The target was dihydropteroate synthase from Enterobacteriaceae.

Target sequence: IQGKGIVNSISMKEGVDAFIHHAKLLRRYGAAVVVMAFDEQGQADTRARKIEICRRAYKILTGEVGFPAEDIIFDLNIFAVATGIE

Starting nanobody, numbered sequentially along the chain: QVQLQESGGGLVQAGSSLRLACAATGSFSSIVIMGWYRQAPGKQRGMVAIIDSDGSANYADSVKGRFTISRDNAKNTVYLQMNSLKPEDTATYYCHAVALLADSSSDTLKLYWGQGTQVTVSS

Computed backbone of the complex, before any changes:
Amino acid sequence: IQGKGIVNSISMKEGVDAFIHHAKLLRRYGAAVVVMAFDEQGQADTRARKIEICRRAYKILTGEVGFPAEDIIFDLNIFAVATGIE
Amino acid sequence: QVQLQESGGGLVQAGSSLRLACAATGSFSSIVIMGWYRQAPGKQRGMVAIIDSDGSANYADSVKGRFTISRDNAKNTVYLQMNSLKPEDTATYYCHAVALLADSSSDTLKLYWGQGTQVTVSS
């Protein structure tokens, strides 16, 4: 049974518990997911924060949630695109 | 442009041990996560163990207490020590990495997979 396509997006902005619940729903439907570089303190503003947020999200998704790793997409570039660079 | 090269698979009897190794090479600025996934015929690919750059490890419940993941950050190499192997551990084991490739404001994290190494555990 084919699940939904790609959900864009989820993040830890609303806390880890909400992130886990949303990811479990998407896993049940077989959807791939775009993960944004937001944590409880907001959008990542440095390379180090981007890496740390994605590390946390990856470990939660692949561990506690059991999300298929091949279905996880990290999009760290949204704000760089907004700078107007073609 | 990360290449993952696995080694250490094989055919062993139940109760035996094996150690897998995987070296990452290529063009990357950092490797955030390294790990091992496995896929048996007719099953989906599943996480076995992952380890981040600070040494924090996560394991699938089915391997806890039997498998140990470790990482040599200087060599960009991850290891999986597999003890007390069971027939249900039979699978193709894939090295896995999450790596940061860009050094600009458009940083991109990508997921990489090795070619796989077969582990067969006979009863």

Every structure and binding outcome here came from prediction, and nothing was measured.

The first variant, L109->S in the binder's CDR3, was predicted to be neutral. Leucine had rested against target C54, F74 and L76, and the smaller serine still reached the latter two. A new hydrogen bond from binder S56 to target K59 may have offset the loss. The starting design remained the current lead.

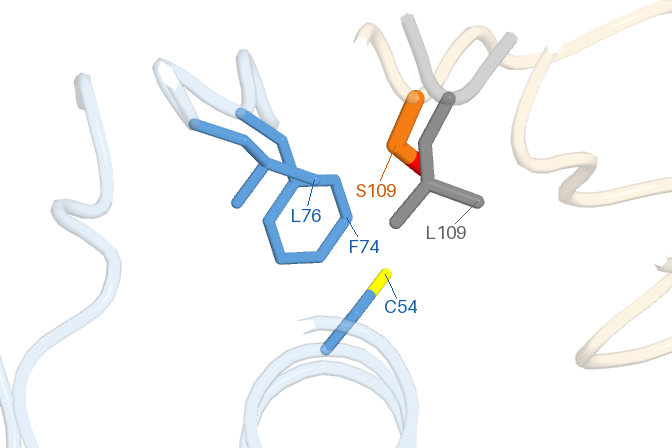
L109->S, with the old side chain in gray, the new one in orange and target C54, F74 and L76 in blue. Throughout, dashed lines are the polar contacts of just the one model drawn; the text goes by what most predictions agree on, which may be fewer bonds.

Pairing N58->D in CDR2 with V98->L in CDR3 left computed binding about level. The aspartate formed a salt bridge with target K59, and the leucine reached target F74 as well as Y58, but these extra contacts brought no clear benefit.

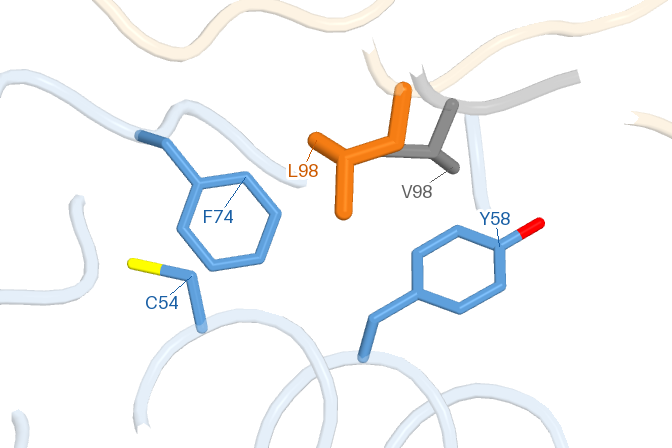
V98->L beside target C54, Y58 and F74.

Two CDR2 replacements, I50->Y and S53->D, together increased predicted affinity. Tyrosine kept isoleucine's contacts with target Y58 and K59 and added a hydrogen bond to T62 on the same helix. Aspartate turned a hydrogen bond with target R55 into a salt bridge. Either could have helped, and both were carried forward.

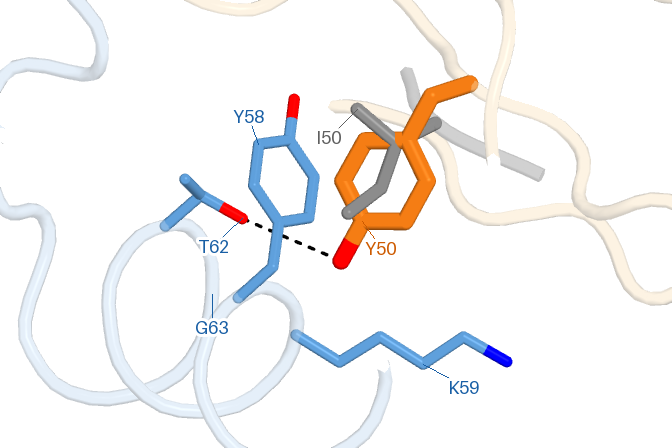
I50->Y beside target Y58, K59 and T62.

Combining the reversal Y50->I with T108->S in CDR3 was neutral in silico, and neither was kept. Isoleucine held on to target Y58 but lost K59 and T62, while serine, like threonine, only grazed target L76.

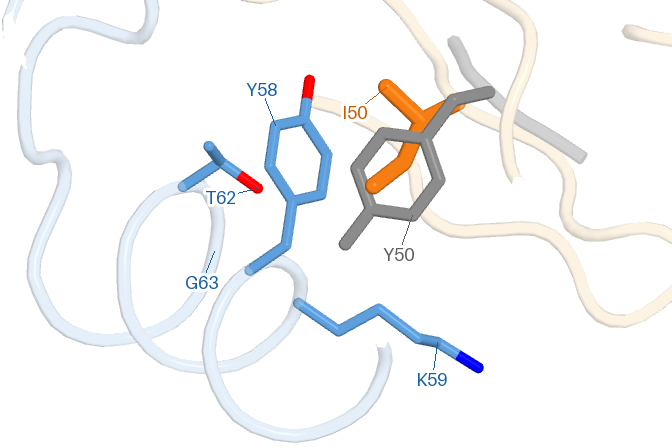
Y50->I near target Y58, K59 and T62.

I33->F in CDR1 came out behind in the prediction. Isoleucine had touched target Y58, and phenylalanine spread to R55 and K59 too. However, binder H96 stopped packing against target Y58, suggesting that the ring crowded an already occupied area.

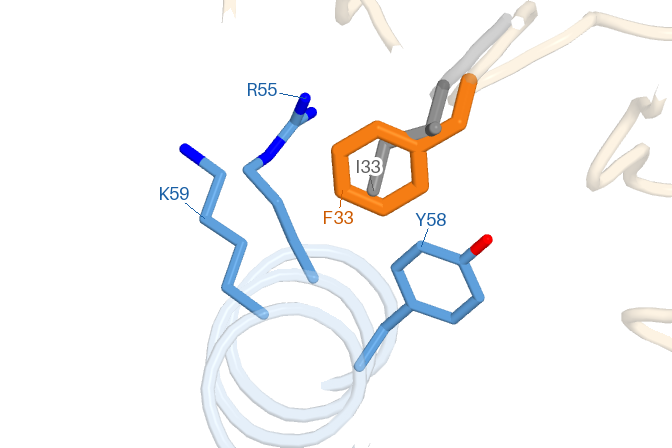
I33->F with target R55, Y58 and K59.

With S105->N and L109->D in CDR3, computed binding went down. Asparagine gained only glancing contact with target N77 and V81. Aspartate lost target C54 and L76 and scarcely reached F74. Since serine had been tolerated at 109, a charge beside this hydrophobic patch was a plausible cause.

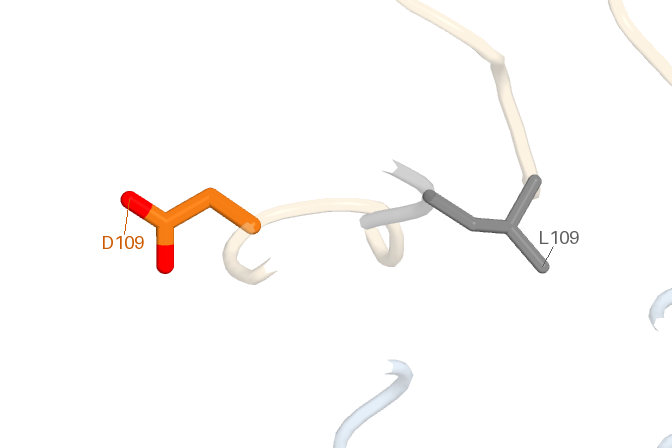
L109->D, with the earlier binder laid onto the new pose.

The variant carrying I33->L and L109->Y underperformed badly in silico. It yielded no reliable binding pose, so its contacts could not be interpreted. Tyrosine may have been too bulky for leucine's place by target C54, F74 and L76, though I33->L could also have mattered.

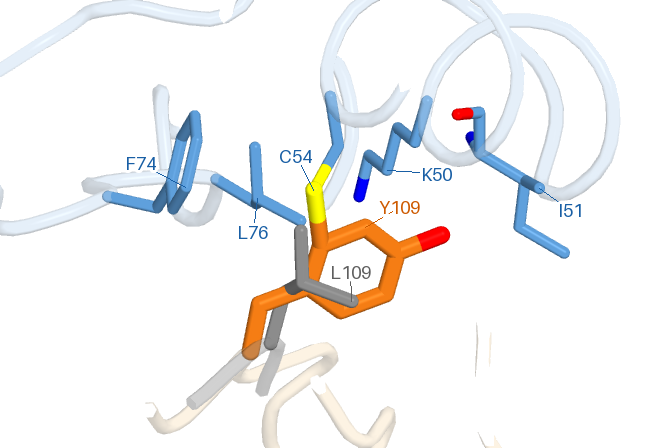
L109->Y among target K50, I51, C54, F74 and L76.

On its own, Y50->F was predicted to be deleterious. The ring still lay against target Y58 and K59, but the hydrogen bond to T62 disappeared. These side chains differ only by a hydroxyl, so that group appeared to contribute.

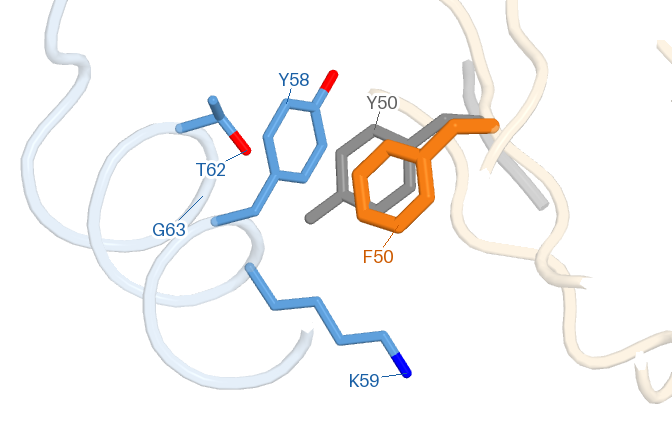
Y50->F next to target Y58, K59 and T62.

Tried alone, T108->S sharply increased predicted affinity and joined the current lead. The contacts did not explain why: both residues merely brushed target L76, and binder S29 lost its hydrogen bond to target R47. In hindsight, Y50->I had probably cancelled this benefit when the two were paired.

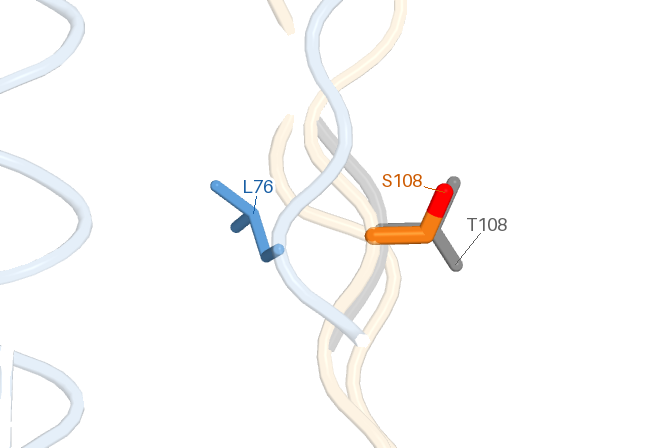
T108->S beside target L76.

Computed binding fell steeply with V98->I and D107->G in CDR3. Isoleucine preserved valine's contact with target Y58, but glycine gave up salt bridges to target R47 and K50. Losing those charge pairs, perhaps along with some loop rigidity, seemed the likelier cause.

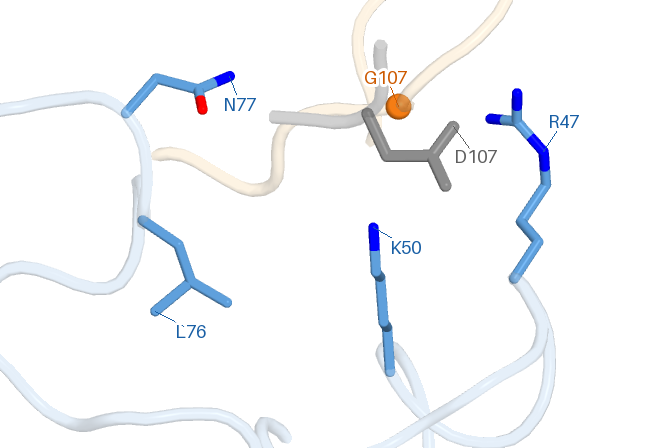
D107->G near target R47, K50, L76 and N77.

I33->F together with Y50->I came out far behind in the prediction. Phenylalanine again spanned target R55, Y58 and K59, while position 50 lost its contact with K59. The result fitted the earlier evidence against each replacement.

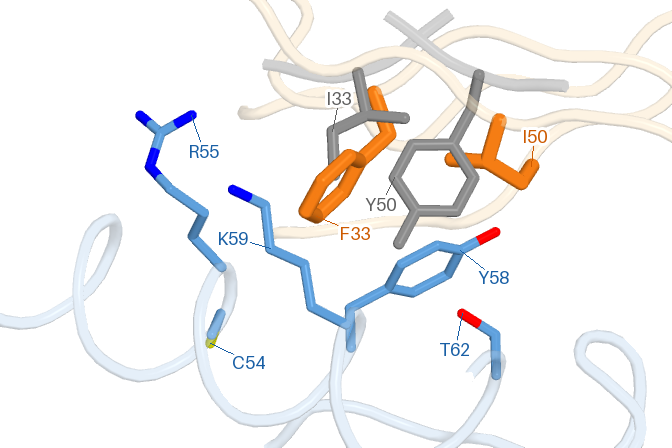
I33->F and Y50->I with target R55, Y58, K59 and T62.

The CDR2 pair D53->S and D54->G was predicted to be strongly deleterious. Serine lost the salt bridge to target R55, and binder D52 lost its own to target K59. Position 54 had no stable contact before or after. Removing two negative charges probably made the loop a poorer match for this basic helix.

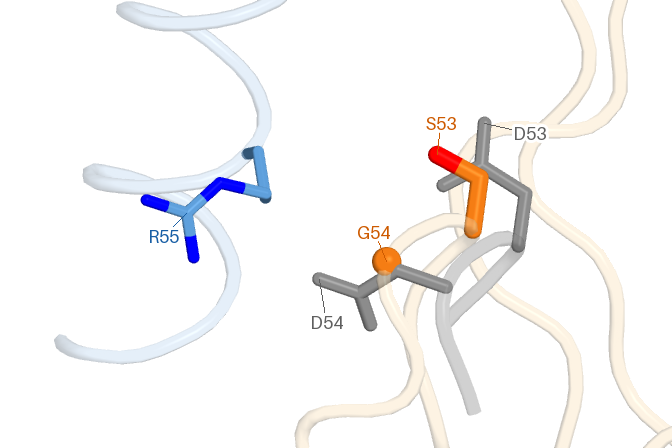
D53->S and D54->G beside target R55.

Predicted affinity dropped sharply with D52->E in CDR2 and L111->Y in CDR3. The aspartate had bridged target R55 and K59, and the leucine had touched target F74. Both replacements added bulk, but without a dependable pose the cause stayed unresolved.

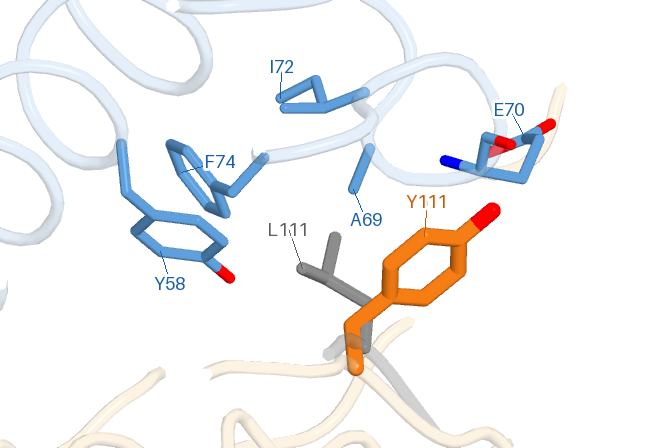
L111->Y, laid onto the earlier pose, near target Y58, A69, I72 and F74.

A variant joining V32->F in CDR1 to Y50->I underperformed by a wide margin in silico. Phenylalanine kept valine's contacts with target I51 and R55 and added a backbone hydrogen bond to R55. Isoleucine again fell short of target K59, and its likely cost obscured the effect of V32->F.

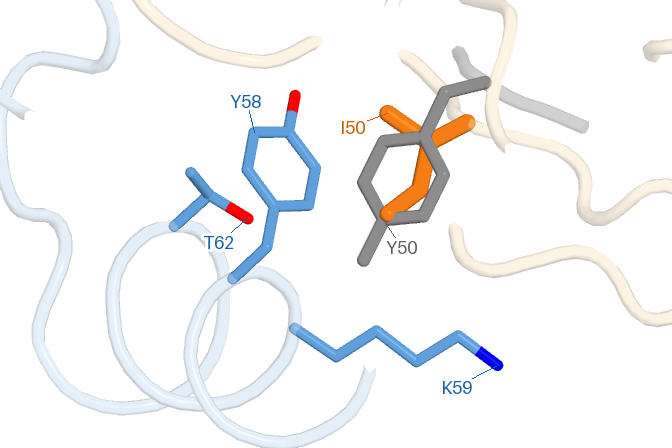
Y50->I alongside target Y58, K59 and T62.

Y50->H with D107->Y sent computed binding far down. Histidine still met target Y58 and K59. The new tyrosine lay against target R47 and K50 but could not form aspartate's salt bridges, suggesting that position 107 needed charge as well as contact.

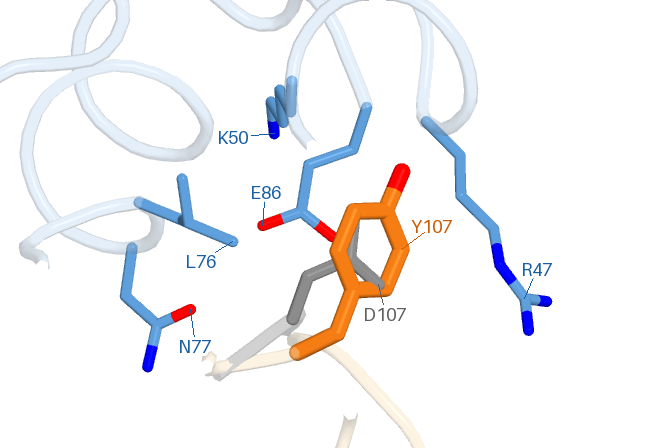
D107->Y near target R47, K50, L76 and N77.

Next, Y50->W and L109->S finished far behind the current lead in the prediction, with no trustworthy pose. L109->S had been neutral in the starting design, which pointed tentatively to tryptophan being too large for tyrosine's spot by target Y58 and K59.

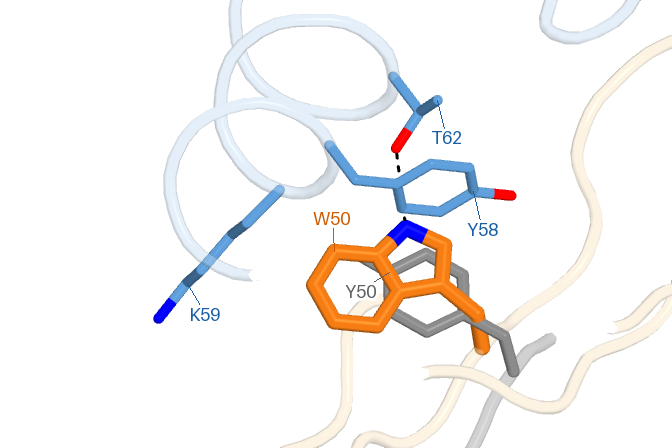
Y50->W beside target Y58, K59 and T62.

Combining Y50->F with V98->P greatly decreased predicted affinity. Both positions kept their target partners, but the pose moved. Binder H96 lost its hydrogen bond to target Y58, and binder V32 and L100 lost contact with target R55 and R47, respectively. Proline may have distorted CDR3, adding to the cost of the missing hydroxyl.

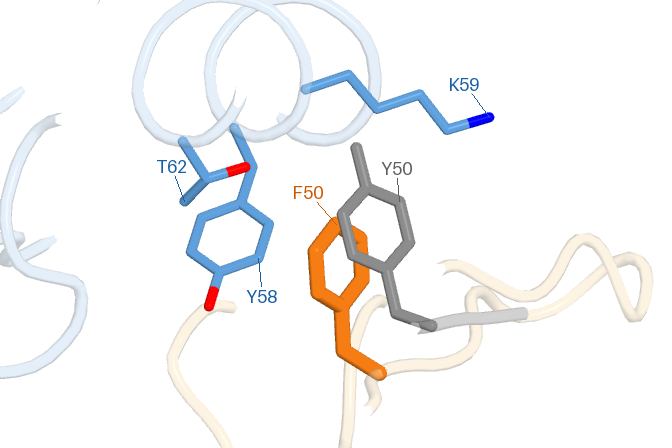
Y50->F with target Y58, K59 and T62.

D54->L in CDR2 and K110->D in CDR3 came out ahead in the prediction, and both were kept. Unlike aspartate, leucine settled against target R55, whose long side chain offers some nonpolar surface. Binder D52 traded its salt bridge with R55 for packing. Position 110 had no stable contact either way, though a negative charge might suit this basic face from a distance. Neither replacement was tested alone.

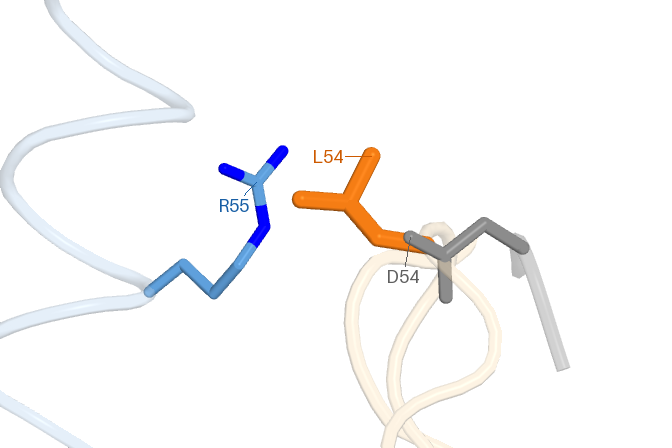
D54->L beside target R55.

That variant was the best overall. Carrying I50->Y, S53->D, D54->L, T108->S and K110->D, it far outperformed the starting nanobody in silico, and its interface was predicted with confidence.

Final sequence: QVQLQESGGGLVQAGSSLRLACAATGSFSSIVIMGWYRQAPGKQRGMVAYIDDLGSANYADSVKGRFTISRDNAKNTVYLQMNSLKPEDTATYYCHAVALLADSSSDSLDLYWGQGTQVTVSS

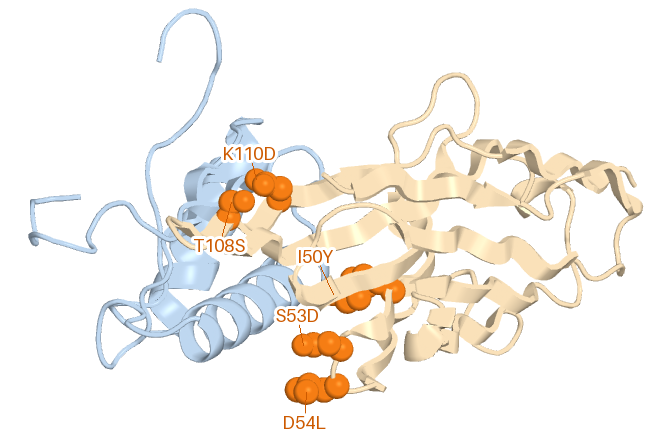
The final complex, with the target in pale blue, the binder in pale orange and the replaced side chains as orange spheres.

Against this target, the predictions favored acidic side chains facing the basic helix: binder D52 at target K59, D53 at R55, and D107 at R47 and K50. They preferred tyrosine at binder position 50, with its ring against target Y58 and K59 and, in some models, a hydrogen bond to T62. Serine at 108 was the clearest single gain, although unexplained, while L54 and D110 were supported only as a pair.

The favored design also surrounded target Y58 with compact hydrophobic residues at binder positions 33 and 98 and hydrogen bonds from Y37 and H96. Binder L109 and L111 covered the nonpolar patch around target F74. The predictions argued against phenylalanine at 33 or 50. Less directly, because the replacements came in pairs, they disfavored removing the charge at 53 or 107, placing proline at 98 or aspartate at 109, and putting bulky rings at 109 or 111.